The target is a Mei2-like C-terminal RNA recognition motif domain-containing protein from Triticeae.

Its sequence, possibly a single domain: MIRNIPNKLTRASMMKLLDDHCARVNRRRGPGAVAAAYDFLYLPMDFSSRQRCSNKGYAFVNFTTAEAARGLHYALHGRGWHRSLGSGKIINIGAAYMQGRQRLVRHFSRSTFACHTDEYLPALFSPPRDGAADPPPAEPRHLGRRVPPRATPAVQPAAPAQ

The binder is a 117-residue nanobody, starting as: QVQLVESGGGLVQPGGSLRLSCAASRSVSSFYEVGWYRQAPGKERESVASHFDDGTTKYADSVKGRFTISRDNAKNTVYLQMNSLKPEDTAVYYCTTGLLYSRRPSWGQGTQVTVSS

The site combines helical target residues, including Lys16, Leu17, Leu76 and Arg83 to Leu85, with loop residues such as Leu9, Arg79 to His82, and Ser87 to Ile91. Numbering runs sequentially along each chain, without an antibody scheme. All structures and binding changes here are computed predictions rather than measurements. Each mutant is made from the best design so far, called the template.

What is the verdict on tyrosine 32 to glutamine, in the binder's CDR1 loop?

Prediction: Strongly detrimental. Tyr32 rests against target His82 and Leu85 and hydrogen bonds to Ser84, whereas the mutant cannot be placed reliably. Glutamine can still hydrogen bond, so the missing aromatic surface is the likelier problem.

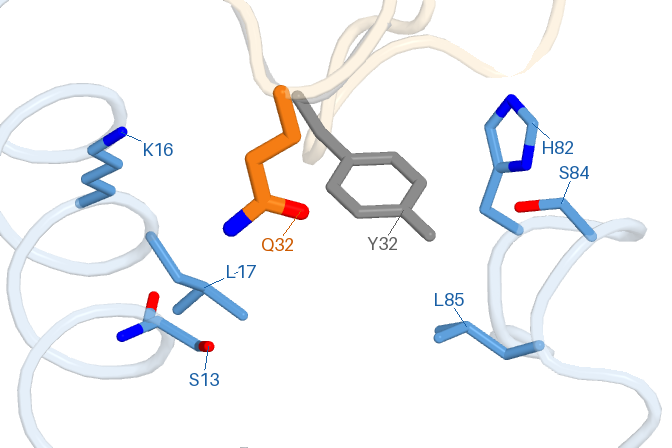
Tyrosine 32 (gray) to glutamine (orange), overlaid on the template's pose, with target residues including His82, Ser84 and Leu85 in blue. Each close-up shows one of several predicted models, with close polar atoms joined by dashes; the text goes by what most predictions agree on, which may be fewer bonds.

Is proline 105 to aspartate, in CDR3, a gain-of-affinity mutation?

Prediction: Yes, modelled affinity improves, and this becomes the template. Pro105 has no consistent partner, but Asp105 forms a salt bridge with target Arg83 and a hydrogen bond with His82. Binder Arg103 also settles against target Gly80. These gains apparently outweigh the loss of binder Arg26's salt bridge to target Asp20.

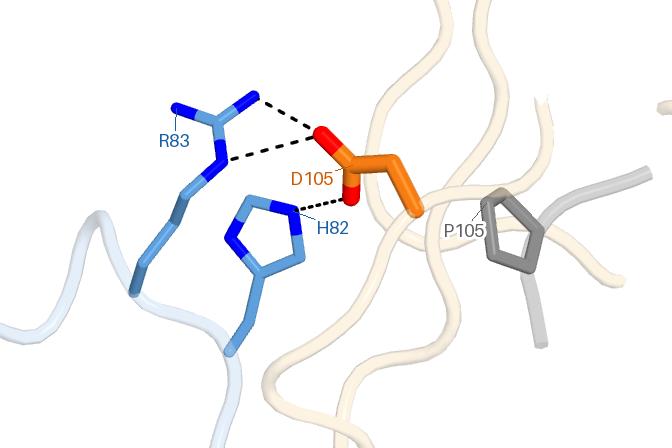
Proline 105 to aspartate, beside target His82 and Arg83.

Is aspartate 53 to serine in CDR2, with tyrosine 101 to leucine in CDR3, a gain, a loss or neutral?

Prediction: A gain, and both mutations carry forward. Ser53 touches target Lys16, as the aspartate does. Leu101 gives up tyrosine's hydrogen bond to target Arg24, keeps Leu17, Leu76 and Arg79, and adds Trp81 and Ile91. Leucine may fit this largely hydrophobic pocket better, though this mutant alone cannot divide the credit.

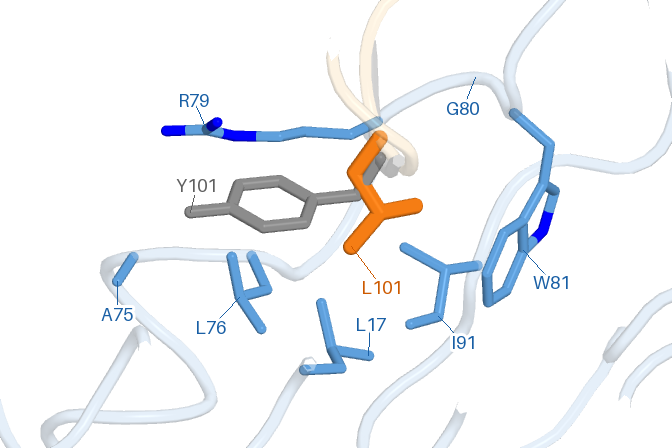
Tyrosine 101 to leucine, among target Leu17, Leu76, Arg79, Trp81 and Ile91.

If arginine 103 to glycine goes into CDR3, is the complex more or less stable?

Prediction: Much less stable. Arg103 lies against target Gly80 and hydrogen bonds to the backbone of Gly88. Glycine, with no side chain to span that distance, makes no lasting contact and may also loosen the loop.

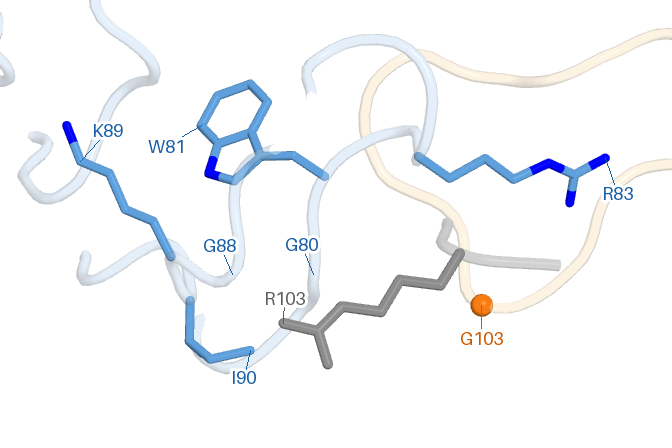
Arginine 103 to glycine, near target Gly80, Gly88 and Lys89.

How does serine 29 to tyrosine in CDR1, with leucine 100 to proline in CDR3, rank against the template?

Prediction: Far below it, with no dependable binding position. In the template, Ser29 makes a backbone hydrogen bond to target Lys16, while Leu100 nestles against target Leu9, Leu17 and Trp81 and pairs backbones with His82. Proline lacks an amide hydrogen and could disrupt that pairing, but either mutation may be responsible.

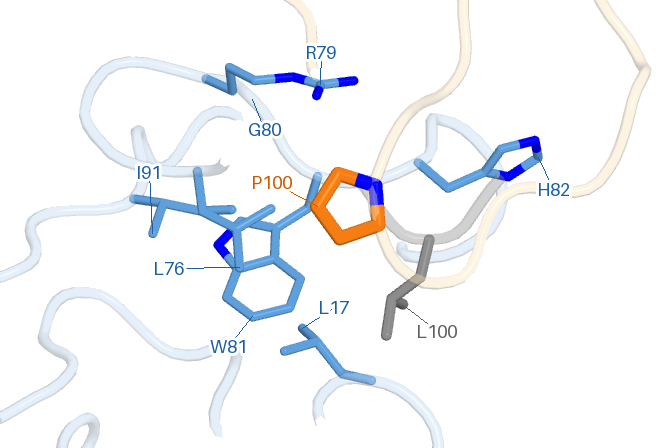
Leucine 100 to proline, with target Leu17, Trp81 and His82.

True or false: does reverting leucine 101 to tyrosine outperform the template?

Prediction: False, it underperforms. Tyrosine regains the hydrogen bond to target Arg24 but loses Trp81 and Ile91. Because binder Ser53 stays, this isolates leucine's advantage and suggests that fitting the pocket matters more than the polar bond.

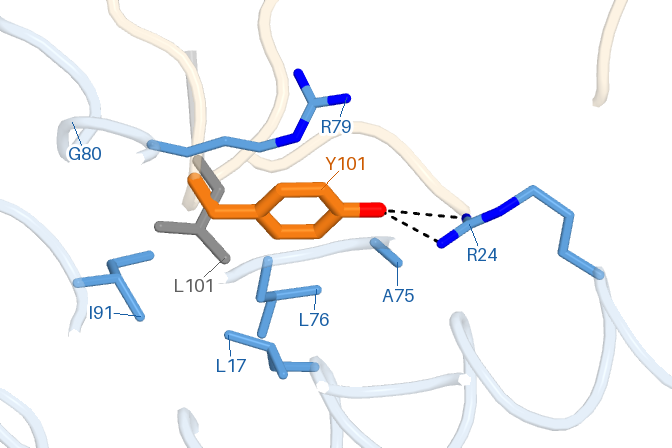
Leucine 101 to tyrosine, with target Leu17, Arg24, Leu76 and Ile91.

What is the verdict on tyrosine 32 to tryptophan plus glutamate 33 to tyrosine, both in CDR1?

Prediction: Beneficial, and the pair joins the template. Trp32 keeps target His82 and Leu85, reaches Leu9, and makes a hydrogen bond to Ser84 that Tyr32 lacks in the preceding template. Tyr33 touches His82 as the glutamate does, while binder Ser53 loses target Lys16. Broader aromatic coverage plausibly helps, though neither mutation is tested alone.

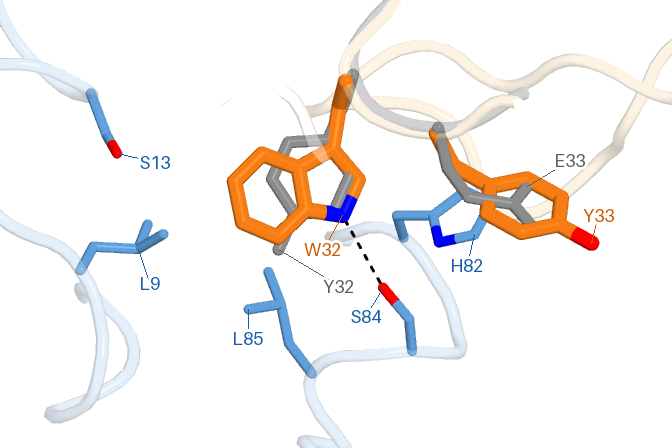
Tyrosine 32 to tryptophan and glutamate 33 to tyrosine, with target Leu9, His82, Ser84 and Leu85.

Does leucine 100 to arginine, together with arginine 103 to leucine, gain affinity?

Prediction: No, expected affinity falls sharply, and no convincing complex emerges. Arg100 would bring charge into the hydrophobic patch of target Leu9, Leu17 and Trp81. A leucine side chain at 103 cannot reproduce the template's hydrogen bonds to the target backbone at Gly88 and Lys89. Both could hurt.

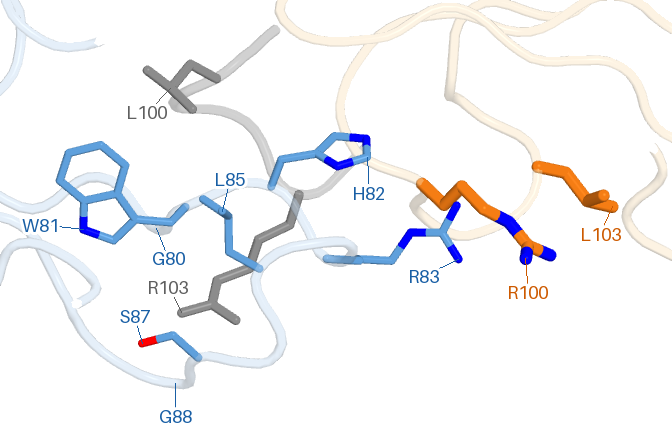
Leucine 100 to arginine and arginine 103 to leucine, overlaid on the template's pose near target Gly80, Trp81, His82 and Gly88.

Should arginine 103 to tyrosine be labelled a gain, a loss or neutral?

Prediction: A large loss. Tyr103 touches and hydrogen bonds to target Arg79, abandoning Gly80, Gly88 and Lys89. Arginine's long reach and multiple hydrogen bond donors seem better suited to this loop's backbone.

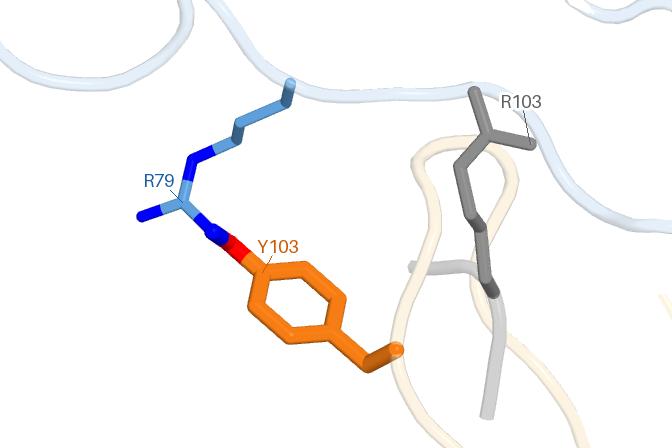
Arginine 103 to tyrosine beside target Arg79, with the template overlaid on the mutant's pose.

With leucine 100 to serine, is the complex more or less stable?

Prediction: Far less stable, and the binder's placement becomes uncertain. Serine could in principle keep the backbone bond to target His82, so the result points to leucine's nonpolar contact with Leu9, Leu17 and Trp81 as an anchor.

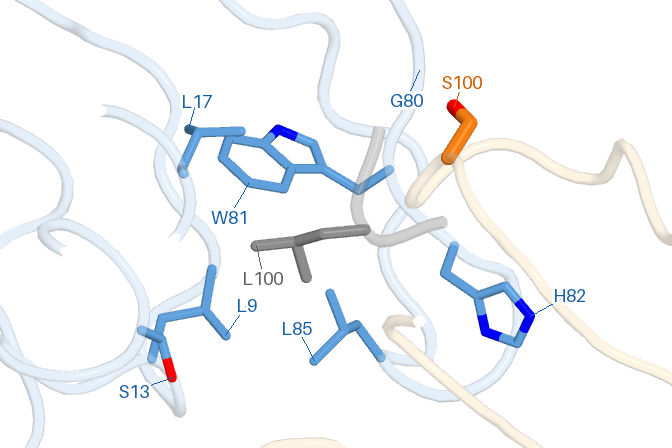
Leucine 100 to serine, overlaid on the template's pose by target Leu9, Leu17, Trp81 and His82.

Where does tryptophan 32 to isoleucine, with arginine 103 to leucine, rank against the template?

Prediction: Far below, without a trustworthy docking arrangement. Both replacements are hydrophobic, but neither side chain can hydrogen bond, as Trp32 does to target Ser84 and Arg103 to Gly88 and Lys89. Isoleucine also lacks a flat ring to lay against His82. Their separate costs are unknown.

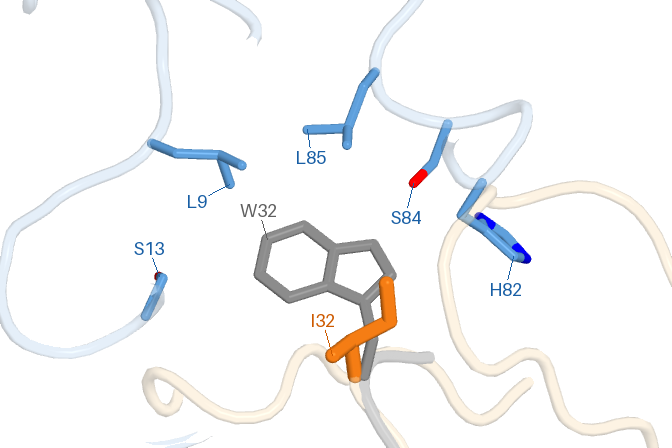
Tryptophan 32 to isoleucine, overlaid on the template's pose by target Leu9, His82, Ser84 and Leu85.

True or false: does serine 102 to proline, in CDR3, beat the template?

Prediction: False, it falls far short and finds no clear binding position. Ser102 hydrogen bonds to target Gly80, backbone to backbone. Proline's ring removes the amide hydrogen and restricts the loop's shape, probably spoiling that pairing.

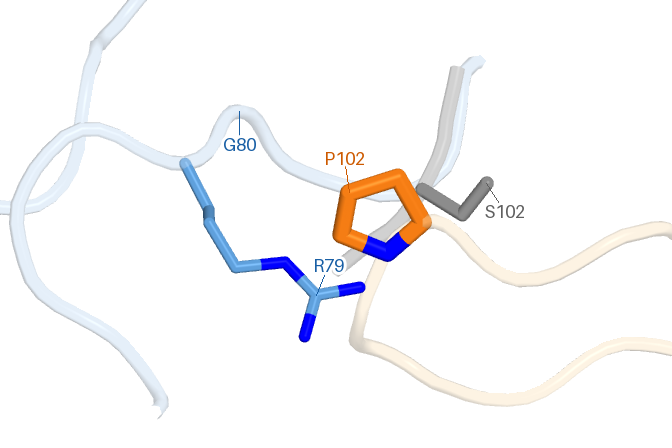
Serine 102 to proline, beside target Arg79 and Gly80.

What is the verdict on tryptophan 32 to asparagine with leucine 101 to tryptophan?

Prediction: Severely detrimental, leaving the structure too uncertain to read contacts from. Asparagine offers less surface to target Leu9, His82 and Leu85, while tryptophan may overfill the pocket by Leu76 and Ile91. Either could explain the drop.

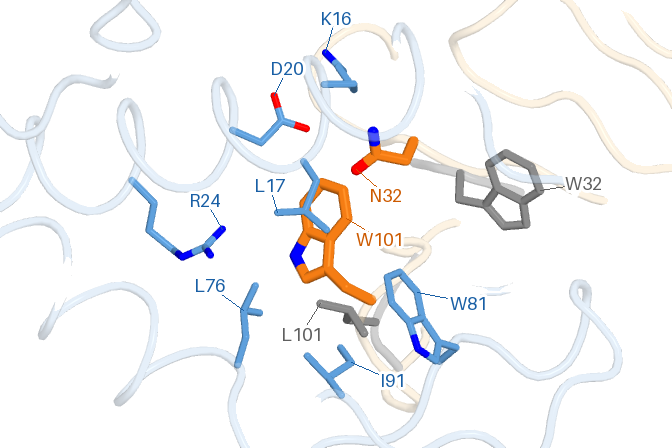
Leucine 101 to tryptophan and tryptophan 32 to asparagine, with target Leu17, Leu76, Trp81 and Ile91.

Does serine 30 to threonine in CDR1, with leucine 101 to glycine, raise affinity?

Prediction: No, computed affinity drops steeply. Either residue at 30 only grazes target Lys16 and Asp20, and Gly101 merely skims the pocket that leucine fills. The binder shifts, separating its Trp32 from target Leu9 and breaking its Arg103 bonds to Gly88 and Lys89. The emptied pocket is a plausible cause, though it is not isolated.

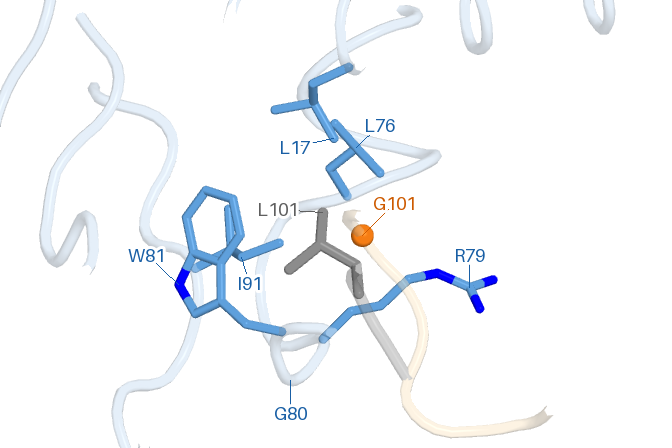
Leucine 101 to glycine, among target Leu17, Leu76, Arg79 and Ile91.

Is leucine 101 to methionine a gain, a loss or neutral?

Prediction: A loss. Methionine keeps most pocket contacts and adds a backbone hydrogen bond to target Arg79, but misses Leu76. Binder Ser102 loses its bond to target Gly80, and Arg103 its hold on Gly80 and Gly88. Leucine's branched shape may help seat these neighbours.

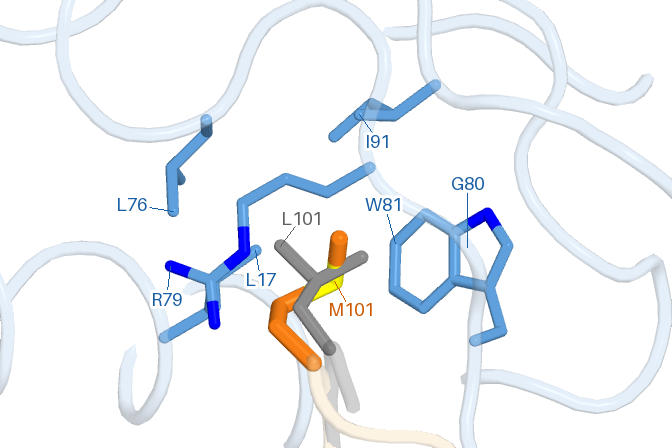
Leucine 101 to methionine, among target Leu17, Leu76, Arg79, Gly80 and Trp81.

If leucine 101 to proline goes into the binder, is the complex more or less stable?

Prediction: Much less stable, with no reliable placement on the target. Proline probably both distorts CDR3 and falls short of leucine's reach toward target Leu17, Leu76 and Ile91.

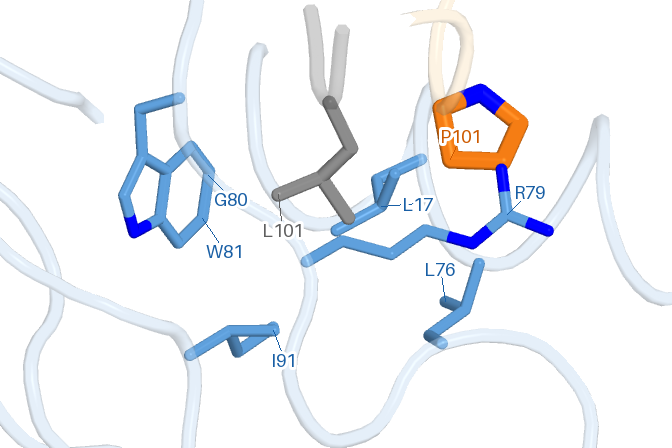
Leucine 101 to proline, overlaid on the template's pose among target Leu17, Leu76, Trp81 and Ile91.

The best design carries tyrosine 32 to tryptophan, glutamate 33 to tyrosine, aspartate 53 to serine, tyrosine 101 to leucine and proline 105 to aspartate. It is predicted to bind far better than the starting nanobody, with moderate confidence in the modelled interface.

Its sequence: QVQLVESGGGLVQPGGSLRLSCAASRSVSSFWYVGWYRQAPGKERESVASHFSDGTTKYADSVKGRFTISRDNAKNTVYLQMNSLKPEDTAVYYCTTGLLLSRRDSWGQGTQVTVSS

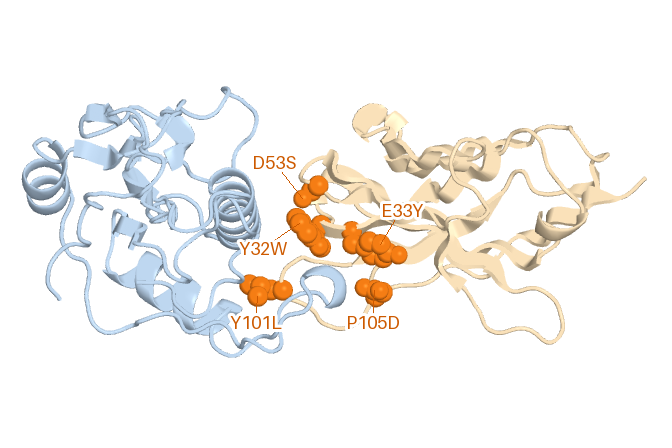
The final complex, with the target pale blue, the binder pale orange and side chains that differ from the start as orange spheres.

Against this target, the predictions favor a CDR3 that combines hydrophobic fit with backbone pairing. Binder position 100 suits a leucine against target Leu9, Leu17 and Trp81, and position 101 another in the pocket by Leu76 and Ile91. The backbones at 100 and 102 should stay free to bond with target His82 and Gly80. Arginine at 103 reaches the target backbone at Gly88 and Lys89, and aspartate at 105 complements target Arg83. In CDR1, the predictions favor a large aromatic at 32, best as tryptophan alongside tyrosine at 33. Ser53 has no demonstrated benefit of its own.

They argue against proline at 100 to 102, polar or charged residues at 100, and nonaromatic residues at 32, although some of these appear only in double mutants. They also discourage replacing Arg103 or Leu101, where even the similarly hydrophobic methionine lowers predicted binding.